Nanobody mutations against a RanBP2-type domain-containing protein

The target, a RanBP2-type domain-containing protein from Gammaproteobacteria: MKLIYSNENQFLVNNAKNILENHNIEVTLKNEFASGAAGVLAPIDTWVELWIINDIDEEKAETILAQALKQQGEHDWFCQQCQEQNDASFDSCWQCQTEKAS

The starting nanobody, numbered sequentially along its chain: EVQLLESGGGLVQAGDSLRLSCAASGRTFIIYAMGWFRQAPGKEREFVAAISTFGGSTYYADSVKGRFTISRDNAKNTVYLQMNSLKPEDTAIYYCAAQNILKPKKPFAEEAIDYWGQGTQVTVSS

Predicted starting complex, target first:
Amino acid sequence: MKLIYSNENQFLVNNAKNILENHNIEVTLKNEFASGAAGVLAPIDTWVELWIINDIDEEKAETILAQALKQQGEHDWFCQQCQEQNDASFDSCWQCQTEKAS
Amino acid sequence: EVQLLESGGGLVQAGDSLRLSCAASGRTFIIYAMGWFRQAPGKEREFVAAISTFGGSTYYADSVKGRFTISRDNAKNTVYLQMNSLKPEDTAIYYCAAQNILKPKKPFAEEAIDYWGQGTQVTVSS
């Protein structure tokens, strides 16, 4: 199994899963375990990972996902700390490295 | 696997222009954001410019904004850096860099770059 796609936005990860499954690529979802869980549960963006089952599908999966991302367009975001515009694929600000999930 | 080969470096005078090219070989060029870093003698390698996979968004270090323009041609698997109004401070080895956009990494952090070119020397004399 290989990691093929990850994003802080679970909807994007689930969309990528559906796209690959529609192309008959076997995939599975994995969540990274959030460290630092305290006694108070708060909404924390967890990293959702999309993994391909068969390593030989890697190039095909990459091509399919790249073409799908091109067709769908993505929404850029602005860093709340430094106000820089960032590509939708970035999970942290390119300039100040502040994580997107604020 | 991706291999990156820079070209177009050289010796120029202050105020001149120079265009760097980076040819990528391998598969799936369109999943890589492409960028340029540079390293001056005795200094750490620093970010210069980057461009998104589909060429819609470009990013520049403050020291080069307004003078440098990054572009890419996905049909030719090539990224370019047009350097105008060159200064002696731009003297450095320029490296092409590729970062996979499908996996989470800090954008354009040196430790997060997946592939590096060998570098091309740019020397700007006063």
């Amino acid at each position: 199994m290989k990691l093929i796609y990850s994003n802080e936005n679970q909807f994007l990860v689930n969309n990528a899963k559906n796209i690959l499954e529609n192309h008959n690529i076997e995939v599975t979802l994995k969540n990274e375990f959030a460290s630092g869980a305290a006694g108070v549960l708060a909404p924390i963006d967890t990293w959702v990972e999309l993994w391909i089952i068969n390593d030989i599908d890697e190039e095909k999966a990459e091509t399919i996902l790249a073409q799908a991302l091109k067709q769908q367009g993505e929404h850029d975001w602005f860093c709340q700390q430094c106000q820089e515009q960032n590509d939708a694929s970035f999970d942290s600000c390119w300039q100040c490295q502040t994580e997107k999930a604020s | 696997e991706v291999q990156l080969l820079e070209s177009g470096g050289g010796l120029v005078q202050a105020g001149d222009s120079l265009r760097l090219s980076c040819a990528a070989s391998g598969r799936t060029f369109i999943i890589y954001a492409m960028g340029w870093f540079r390293q001056a003698p005795g200094k750490e390698r620093e970010f210069v410019a980057a461009i998104s996979t589909f060429g819609g968004s470009t990013y520049y270090a403050d020291s080069v904004k307004g003078r440098f323009t990054i572009s890419r041609d996905n049909a030719k698997n090539t990224v370019y850096l047009q350097m105008n109004s060159l200064k002696p401070e731009d003297t450095a080895i320029y490296y092409c860099a590729a970062q996979n956009i499908l996996k989470p990494k800090k954008p354009f952090a040196e430790e997060a770059i997946d592939y590096w070119g060998q570098g091309t020397q740019v020397t700007v004399s006063s």

All structures and effects described here come from computation, and none was measured in an experiment.

1. Problem: The binder's A33, in CDR1, has no consistent contact with the target. What does A33→D do? Solution: The modelled interface improves, and this variant becomes the parent. D33 only grazes the target's S89 and F90, while the binder's R27 gives up a salt bridge with target E59 and settles against E58. These small changes do not clearly explain the gain.

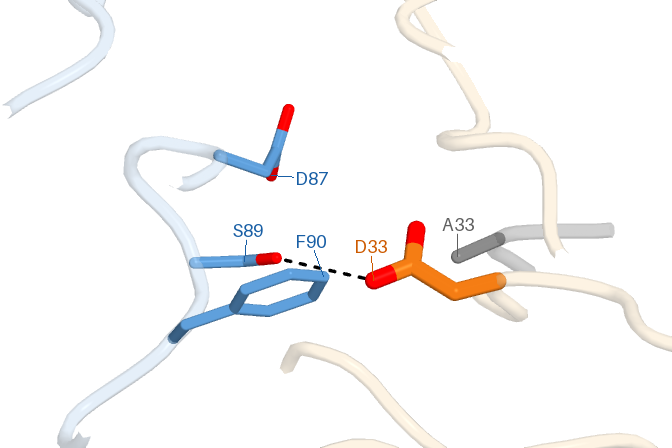
A33→D, with the old side chain in gray, the new one in orange and the target's D87, S89 and F90 in blue. In every panel, a dashed line is a polar contact in that particular model; the text follows the consensus of the predictions, so the two can differ.

2. Problem: In CDR1, R27 forms salt bridges with the target's helical E58 and E62. In CDR3, I101 brushes target L69 and S89. How does R27→Y with I101→A fare? Solution: The pair is expected to reduce affinity and is dropped. Y27 finds no lasting partner, and A101 just reaches S89. Losing a positive charge beside an acidic helix is a plausible cause, though I101→A may contribute.

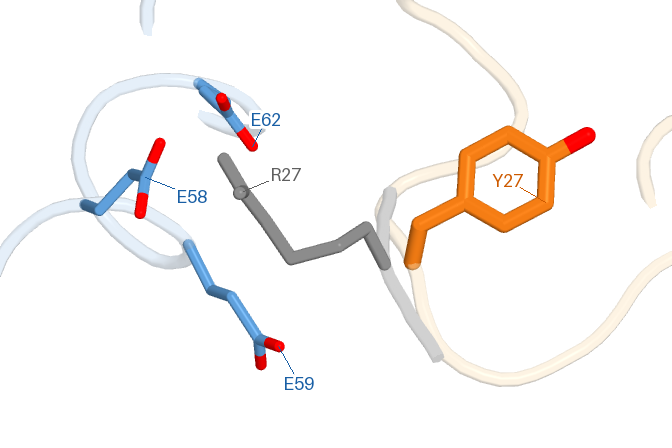
R27→Y beside the target's E58, E59 and E62.

3. Problem: CDR3's F108 rests against the target's loop residue F90. What follows from F108→Y? Solution: The modelled interface deteriorates, so the parent stays. The variant cannot be placed reliably on the target. There may be little room for an added hydroxyl, but no contacts are available to confirm this.

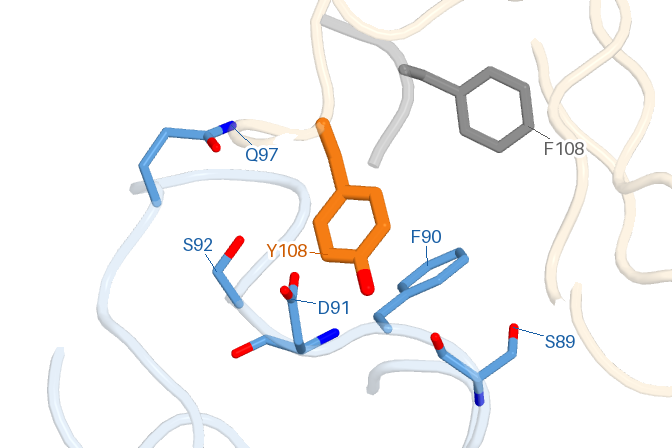
F108→Y laid onto the parent's pose, with target S89, F90, D91, S92 and Q97.

4. Problem: The binder's D33 lightly touches target S89 and F90. CDR3's L102 lies against target Y5, E62 and L65, and its backbone hydrogen-bonds to that of target S6. What of D33→N with L102→I? Solution: Predicted affinity falls sharply, and both are discarded. No dependable binding arrangement emerges, so the loss of charge at 33 cannot be separated from the change of shape at 102.

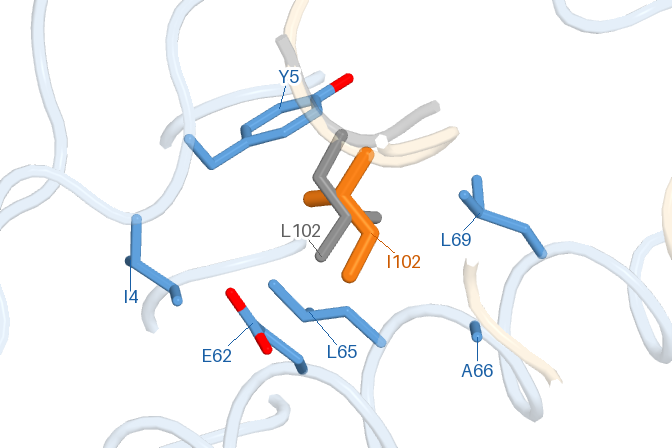
L102→I among the target's Y5, E62, L65 and neighbours.

5. Problem: CDR2's F54 lies on the target's helical A66 and K70, and CDR3's K106 meets target Q97. What happens with F54→E and K106→N? Solution: The modelled interface deteriorates, and the parent is kept. N106 hydrogen-bonds to target S92, but E54 sits near target D87, and the binder's S52 loses its hydrogen bond to that aspartate. Repulsion between the carboxylates probably contributes.

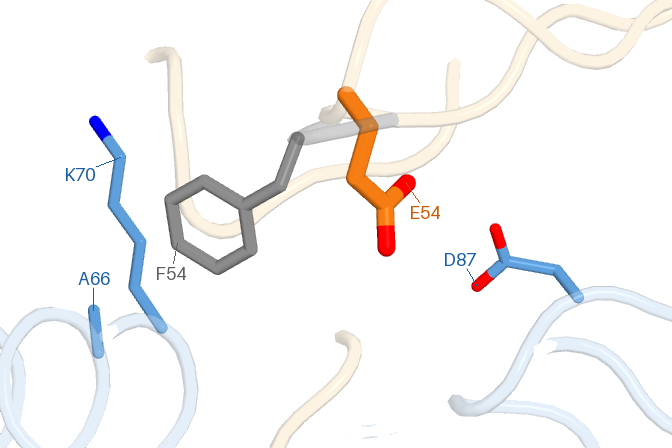
F54→E with the target's A66, K70 and D87.

6. Problem: CDR2's Y59 hydrogen-bonds to the backbone of target D87 and leans on target F90 and W94. CDR3's P107 contacts target F90, S92 and W94. What is the effect of Y59→F with P107→G? Solution: This variant is expected to reduce affinity and is set aside. F59 keeps the aromatic contacts but lacks the hydrogen-bonding hydroxyl, and G107 only skims S92. Either loss could matter, as could the added flexibility of glycine.

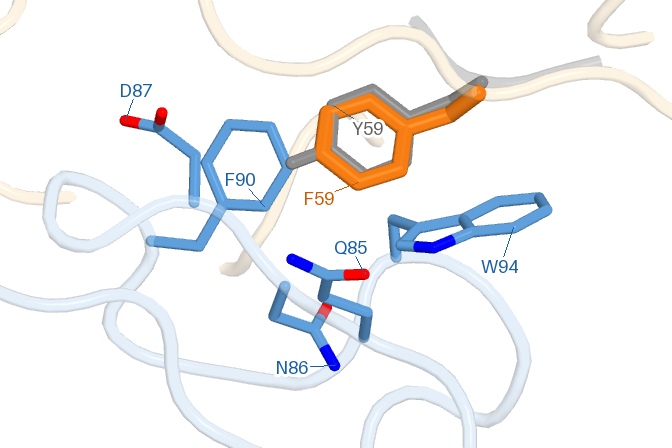
Y59→F near the target's N86, D87, F90 and W94.

7. Problem: The binder's D33 lies at the edge of target S89 and F90, while Y59 engages target D87, F90 and W94. How do D33→L and Y59→I fare together? Solution: The modelled interface deteriorates, so neither is retained. The nanobody shifts, bringing L33 onto target F78 and Q85, and I59 onto target F78, Q80 and Q83. Binder S52 leaves D87, and framework F47 leaves W94. The new nonpolar contacts apparently do not make up for the old ones.

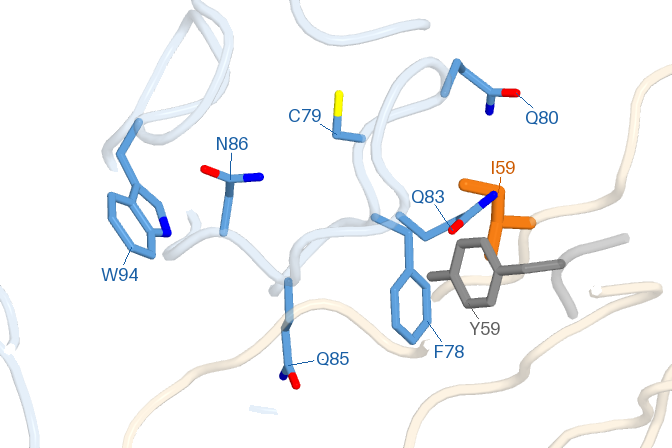
Y59→I with the target's F78, Q80, Q83 and neighbours.

8. Problem: In CDR3, L102 nestles between the target's Y5 strand and its E62 and L65 helix, while P107 meets target F90, S92 and W94. What about L102→K with P107→F? Solution: A large drop in affinity is predicted, and the parent stands. The binding position is uncertain. A charge in a partly nonpolar site and a bulky ring in place of proline are both possible causes.

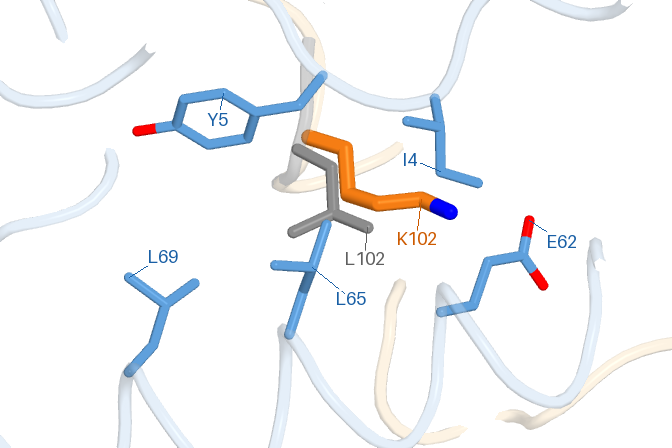
L102→K laid onto the parent's pose, with target I4, Y5, E62, L65 and L69.

9. Problem: Binder D33 grazes target S89 and F90, and binder Y59 spans target D87, F90 and W94. What results from D33→W with Y59→R? Solution: The pair is expected to reduce affinity and is not kept. The model settles on no trustworthy placement. Tryptophan may crowd the site, or arginine may substitute poorly for an aromatic ring.

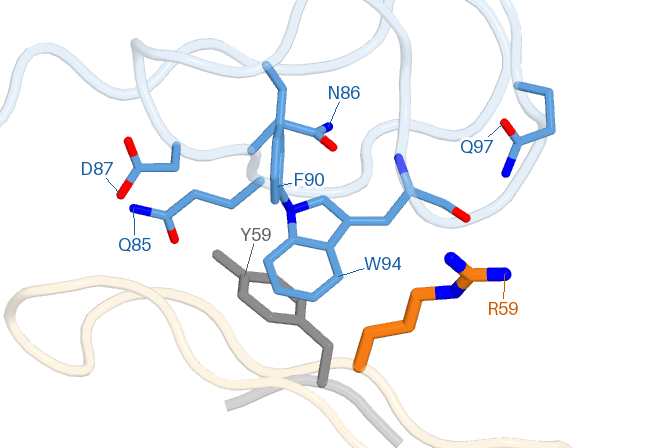
Y59→R near the target's D87, F90, W94 and neighbours.

10. Problem: The binder's K106 lies against the target's loop residue Q97. Does K106→R make a difference? Solution: The modelled interface is essentially unchanged, and the parent keeps its lysine. R106 makes the same contact, as might be expected of another long, positive side chain.

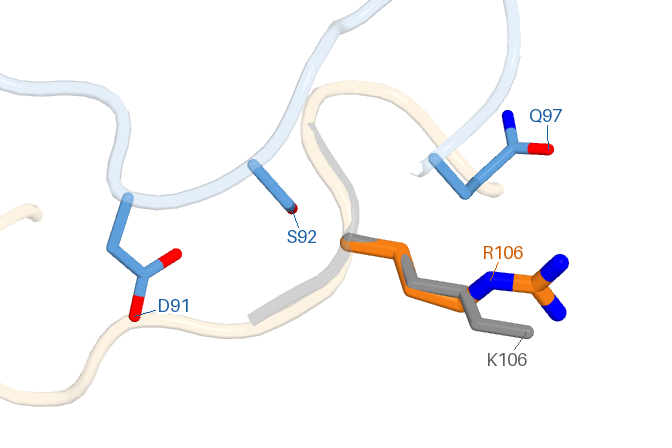
K106→R with the target's D91, S92 and Q97.

11. Problem: CDR1's T28 hydrogen-bonds to target E62, and CDR2's Y59 contacts target D87, F90 and W94. What do T28→I and Y59→N do? Solution: The modelled interface deteriorates, and the variant is abandoned. The nanobody moves, I28 touches E62 without a hydrogen bond, and N59 has no stable partner. Binder S52 also loses D87, and P107 loses F90. Asparagine may be too short to replace tyrosine, although either mutation could drive the shift.

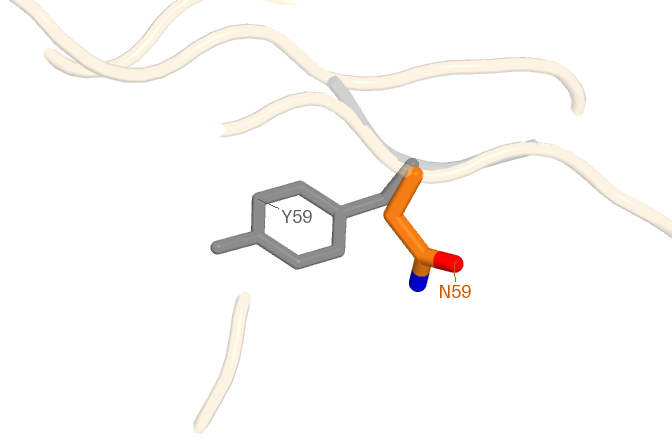
Y59→N, with the old binder laid onto the new pose and no target residue close enough to draw.

12. Problem: Binder I101 has slight contact with target L69 and S89, and its neighbour L102 engages target Y5, S6, E62 and L65. How does I101→G with L102→I fare? Solution: Affinity is predicted to fall steeply, so the parent remains. No reliable complex is obtained. Glycine could loosen CDR3, and isoleucine could disturb its fit.

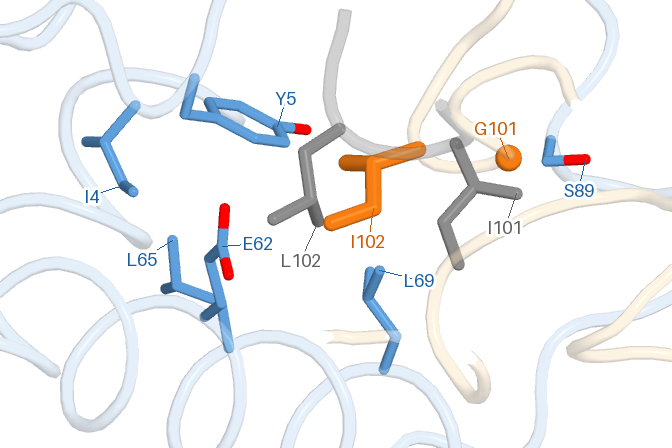
I101→G and L102→I laid onto the parent's pose, with target Y5, E62, L65, L69 and S89.

13. Problem: CDR1's G26 makes no regular target contact, whereas CDR3's L102 sits against target Y5, E62 and L65 and pairs with the S6 backbone. What comes of G26→P with L102→K? Solution: The modelled interface deteriorates severely, and both are rejected. The placement is again uncertain. Sharing L102→K with variant 8 makes lysine the likelier cause, though proline may also strain CDR1.

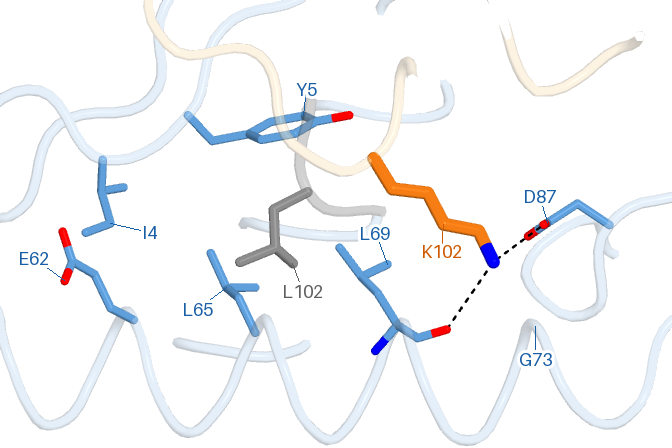
L102→K with the target's Y5, E62, L65 and neighbours.

14. Problem: CDR2's F54 contacts target A66 and K70, and CDR3's K103 lies against the target's strand residue L3. What is the effect of F54→L with K103→I? Solution: The pair is expected to enhance affinity, making this the new parent. L54 now meets target L69, and I103 stays on L3. Both put an aliphatic side chain against a leucine, which may be a better match, but their contributions cannot be separated.

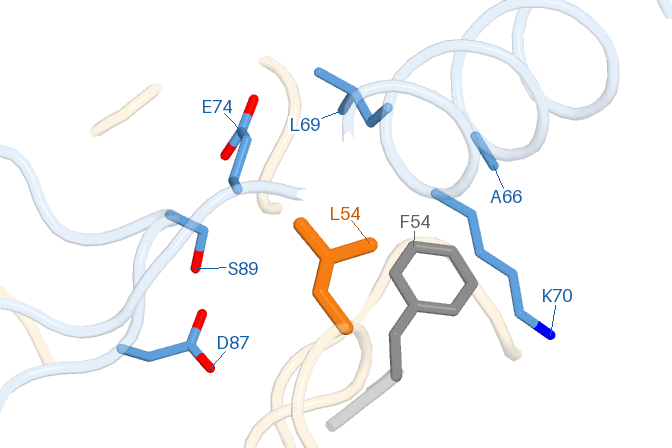
F54→L near the target's A66, L69, K70 and neighbours.

15. Problem: CDR3's P104 rests on the target's loop residues S6 and W47. What does P104→K do? Solution: Predicted affinity stays about level, and the parent is unchanged. K104 forms a salt bridge with target E8, hydrogen-bonds through its backbone to S6, and touches target W47 and D91. These gains may be offset by the loss of proline's rigidity.

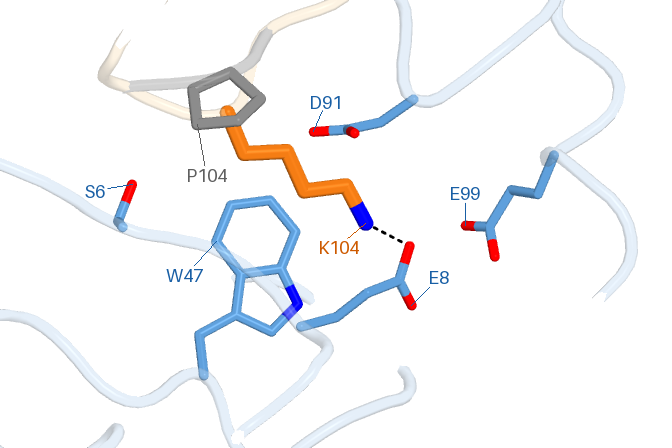
P104→K with the target's S6, E8, W47 and D91.

16. Problem: Binder L102 contacts target Y5, E62 and L65 and shares a backbone hydrogen bond with target S6. What does L102→I do alone? Solution: The modelled interface deteriorates greatly, so leucine stays. I102 touches the same side chains, but the backbone bond disappears. The binder's T28, I30 and P104 also lose contact with target E62, A66 and S6, respectively. Branching next to the backbone probably spoils a close fit, which could also account for variants 4 and 12.

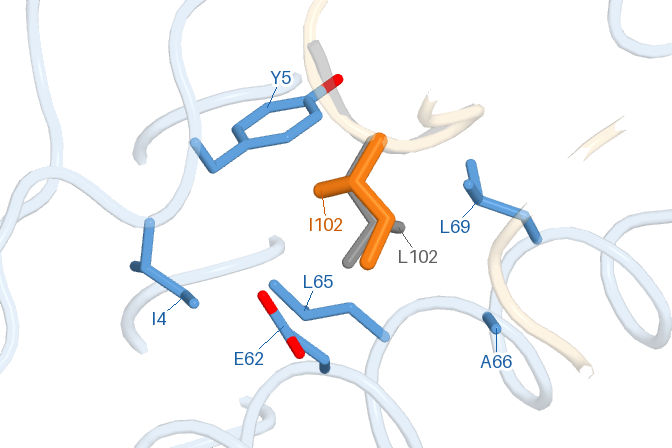
L102→I among the target's I4, Y5, E62, L65, A66 and L69.

17. Problem: In CDR3, P104 touches target S6 and W47, and F108 touches target F90. How does P104→K with F108→G fare? Solution: The modelled interface improves, and this becomes the parent. The nanobody shifts: K104 pairs with the S6 backbone and forms a salt bridge to target E8, G108's backbone hydrogen-bonds to target E99, and binder D33 hydrogen-bonds to target S89. Some contacts go, including binder R27's salt bridge with target E62. Since P104→K alone changed little, F108→G makes the difference in this setting, perhaps by removing bulk and letting the loop resettle.

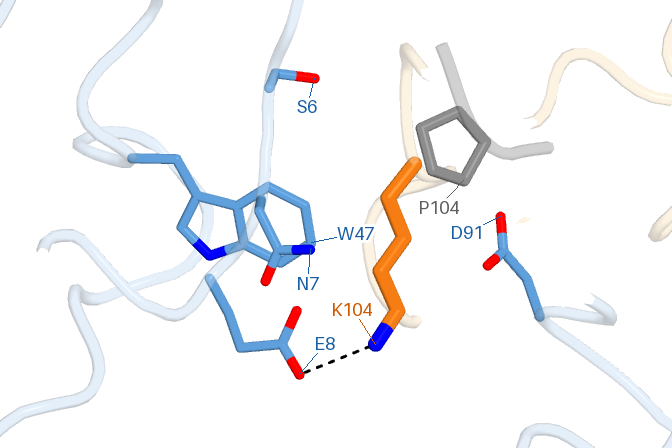
P104→K with the target's S6, N7, E8, W47 and D91.

18. Problem: CDR3's E110 has no persistent target partner. What follows from E110→G? Solution: Little change in affinity is expected, and the mutation is not adopted. G110 just brushes target Q97 and E99. Binder Q99 gains a hydrogen bond to the target's S89 backbone, while binder I30 loses target A66. Position 110 seems peripheral.

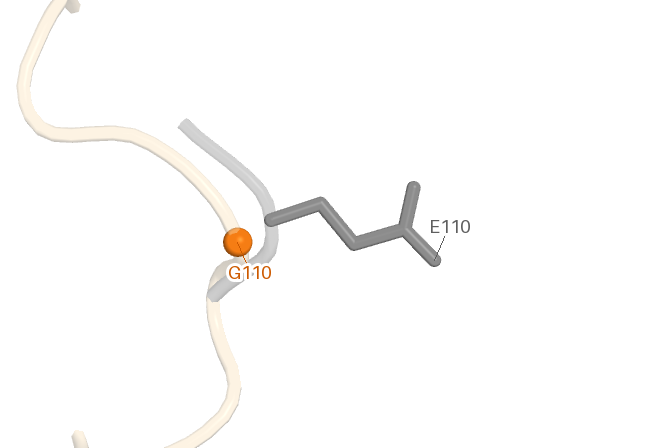
E110→G, with no target residue close enough to draw.

19. Problem: The binder's K106 now hydrogen-bonds to the backbone of target I44 and lies against I44 and W47. What does K106→P do? Solution: The modelled interface holds roughly steady, and the parent is retained. P106 keeps the W47 contact without the hydrogen bond, suggesting that this bond is dispensable or that proline's rigidity compensates.

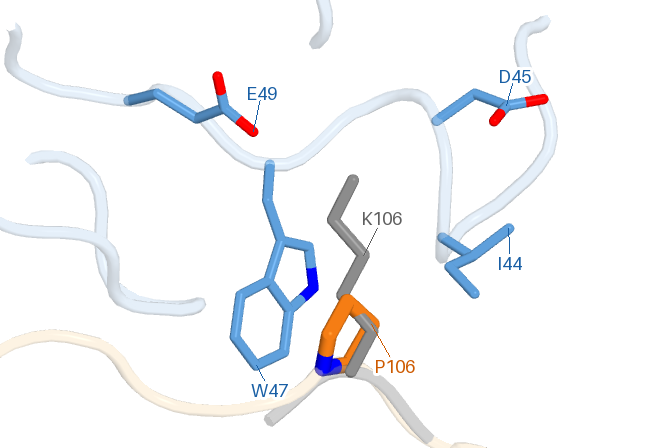
K106→P near the target's I44, D45, W47 and E49.

The best design overall is variant 17, carrying A33→D, F54→L, K103→I, P104→K and F108→G. Its predicted interface is far better than the starting one, though only moderately confident.

Its sequence: EVQLLESGGGLVQAGDSLRLSCAASGRTFIIYDMGWFRQAPGKEREFVAAISTLGGSTYYADSVKGRFTISRDNAKNTVYLQMNSLKPEDTAIYYCAAQNILIKKKPGAEEAIDYWGQGTQVTVSS

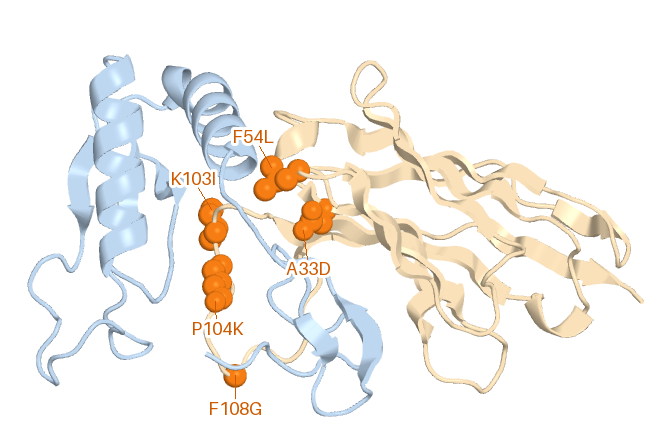
The final complex, with the target in pale blue, the binder in pale orange and the mutated side chains as orange spheres.

The predictions favor, above all, leucine at binder position 102, fitted against target Y5, E62 and L65 and backbone-bonded to target S6. Beside it, they favor aliphatic side chains at binder 103 and 54, taken together, facing target L3 and L69. The acidic end of the target helix appears to suit binder R27 and a hydrogen-bond donor such as T28.

Around target D87, S89 and F90, the models favor aspartate at binder 33 and the hydroxyl-bearing S52 and Y59, although Y59 was only ever changed alongside another residue. Lysine at binder 104, reaching target E8, is favored in combination with glycine at 108. Binder positions 106 and 110 show some tolerance.

The clearest things to avoid are isoleucine at binder 102 and tyrosine at 108. On evidence from paired mutations only, the predictions also disfavor lysine at 102, glutamate at 54, and the loss of R27 or Y59.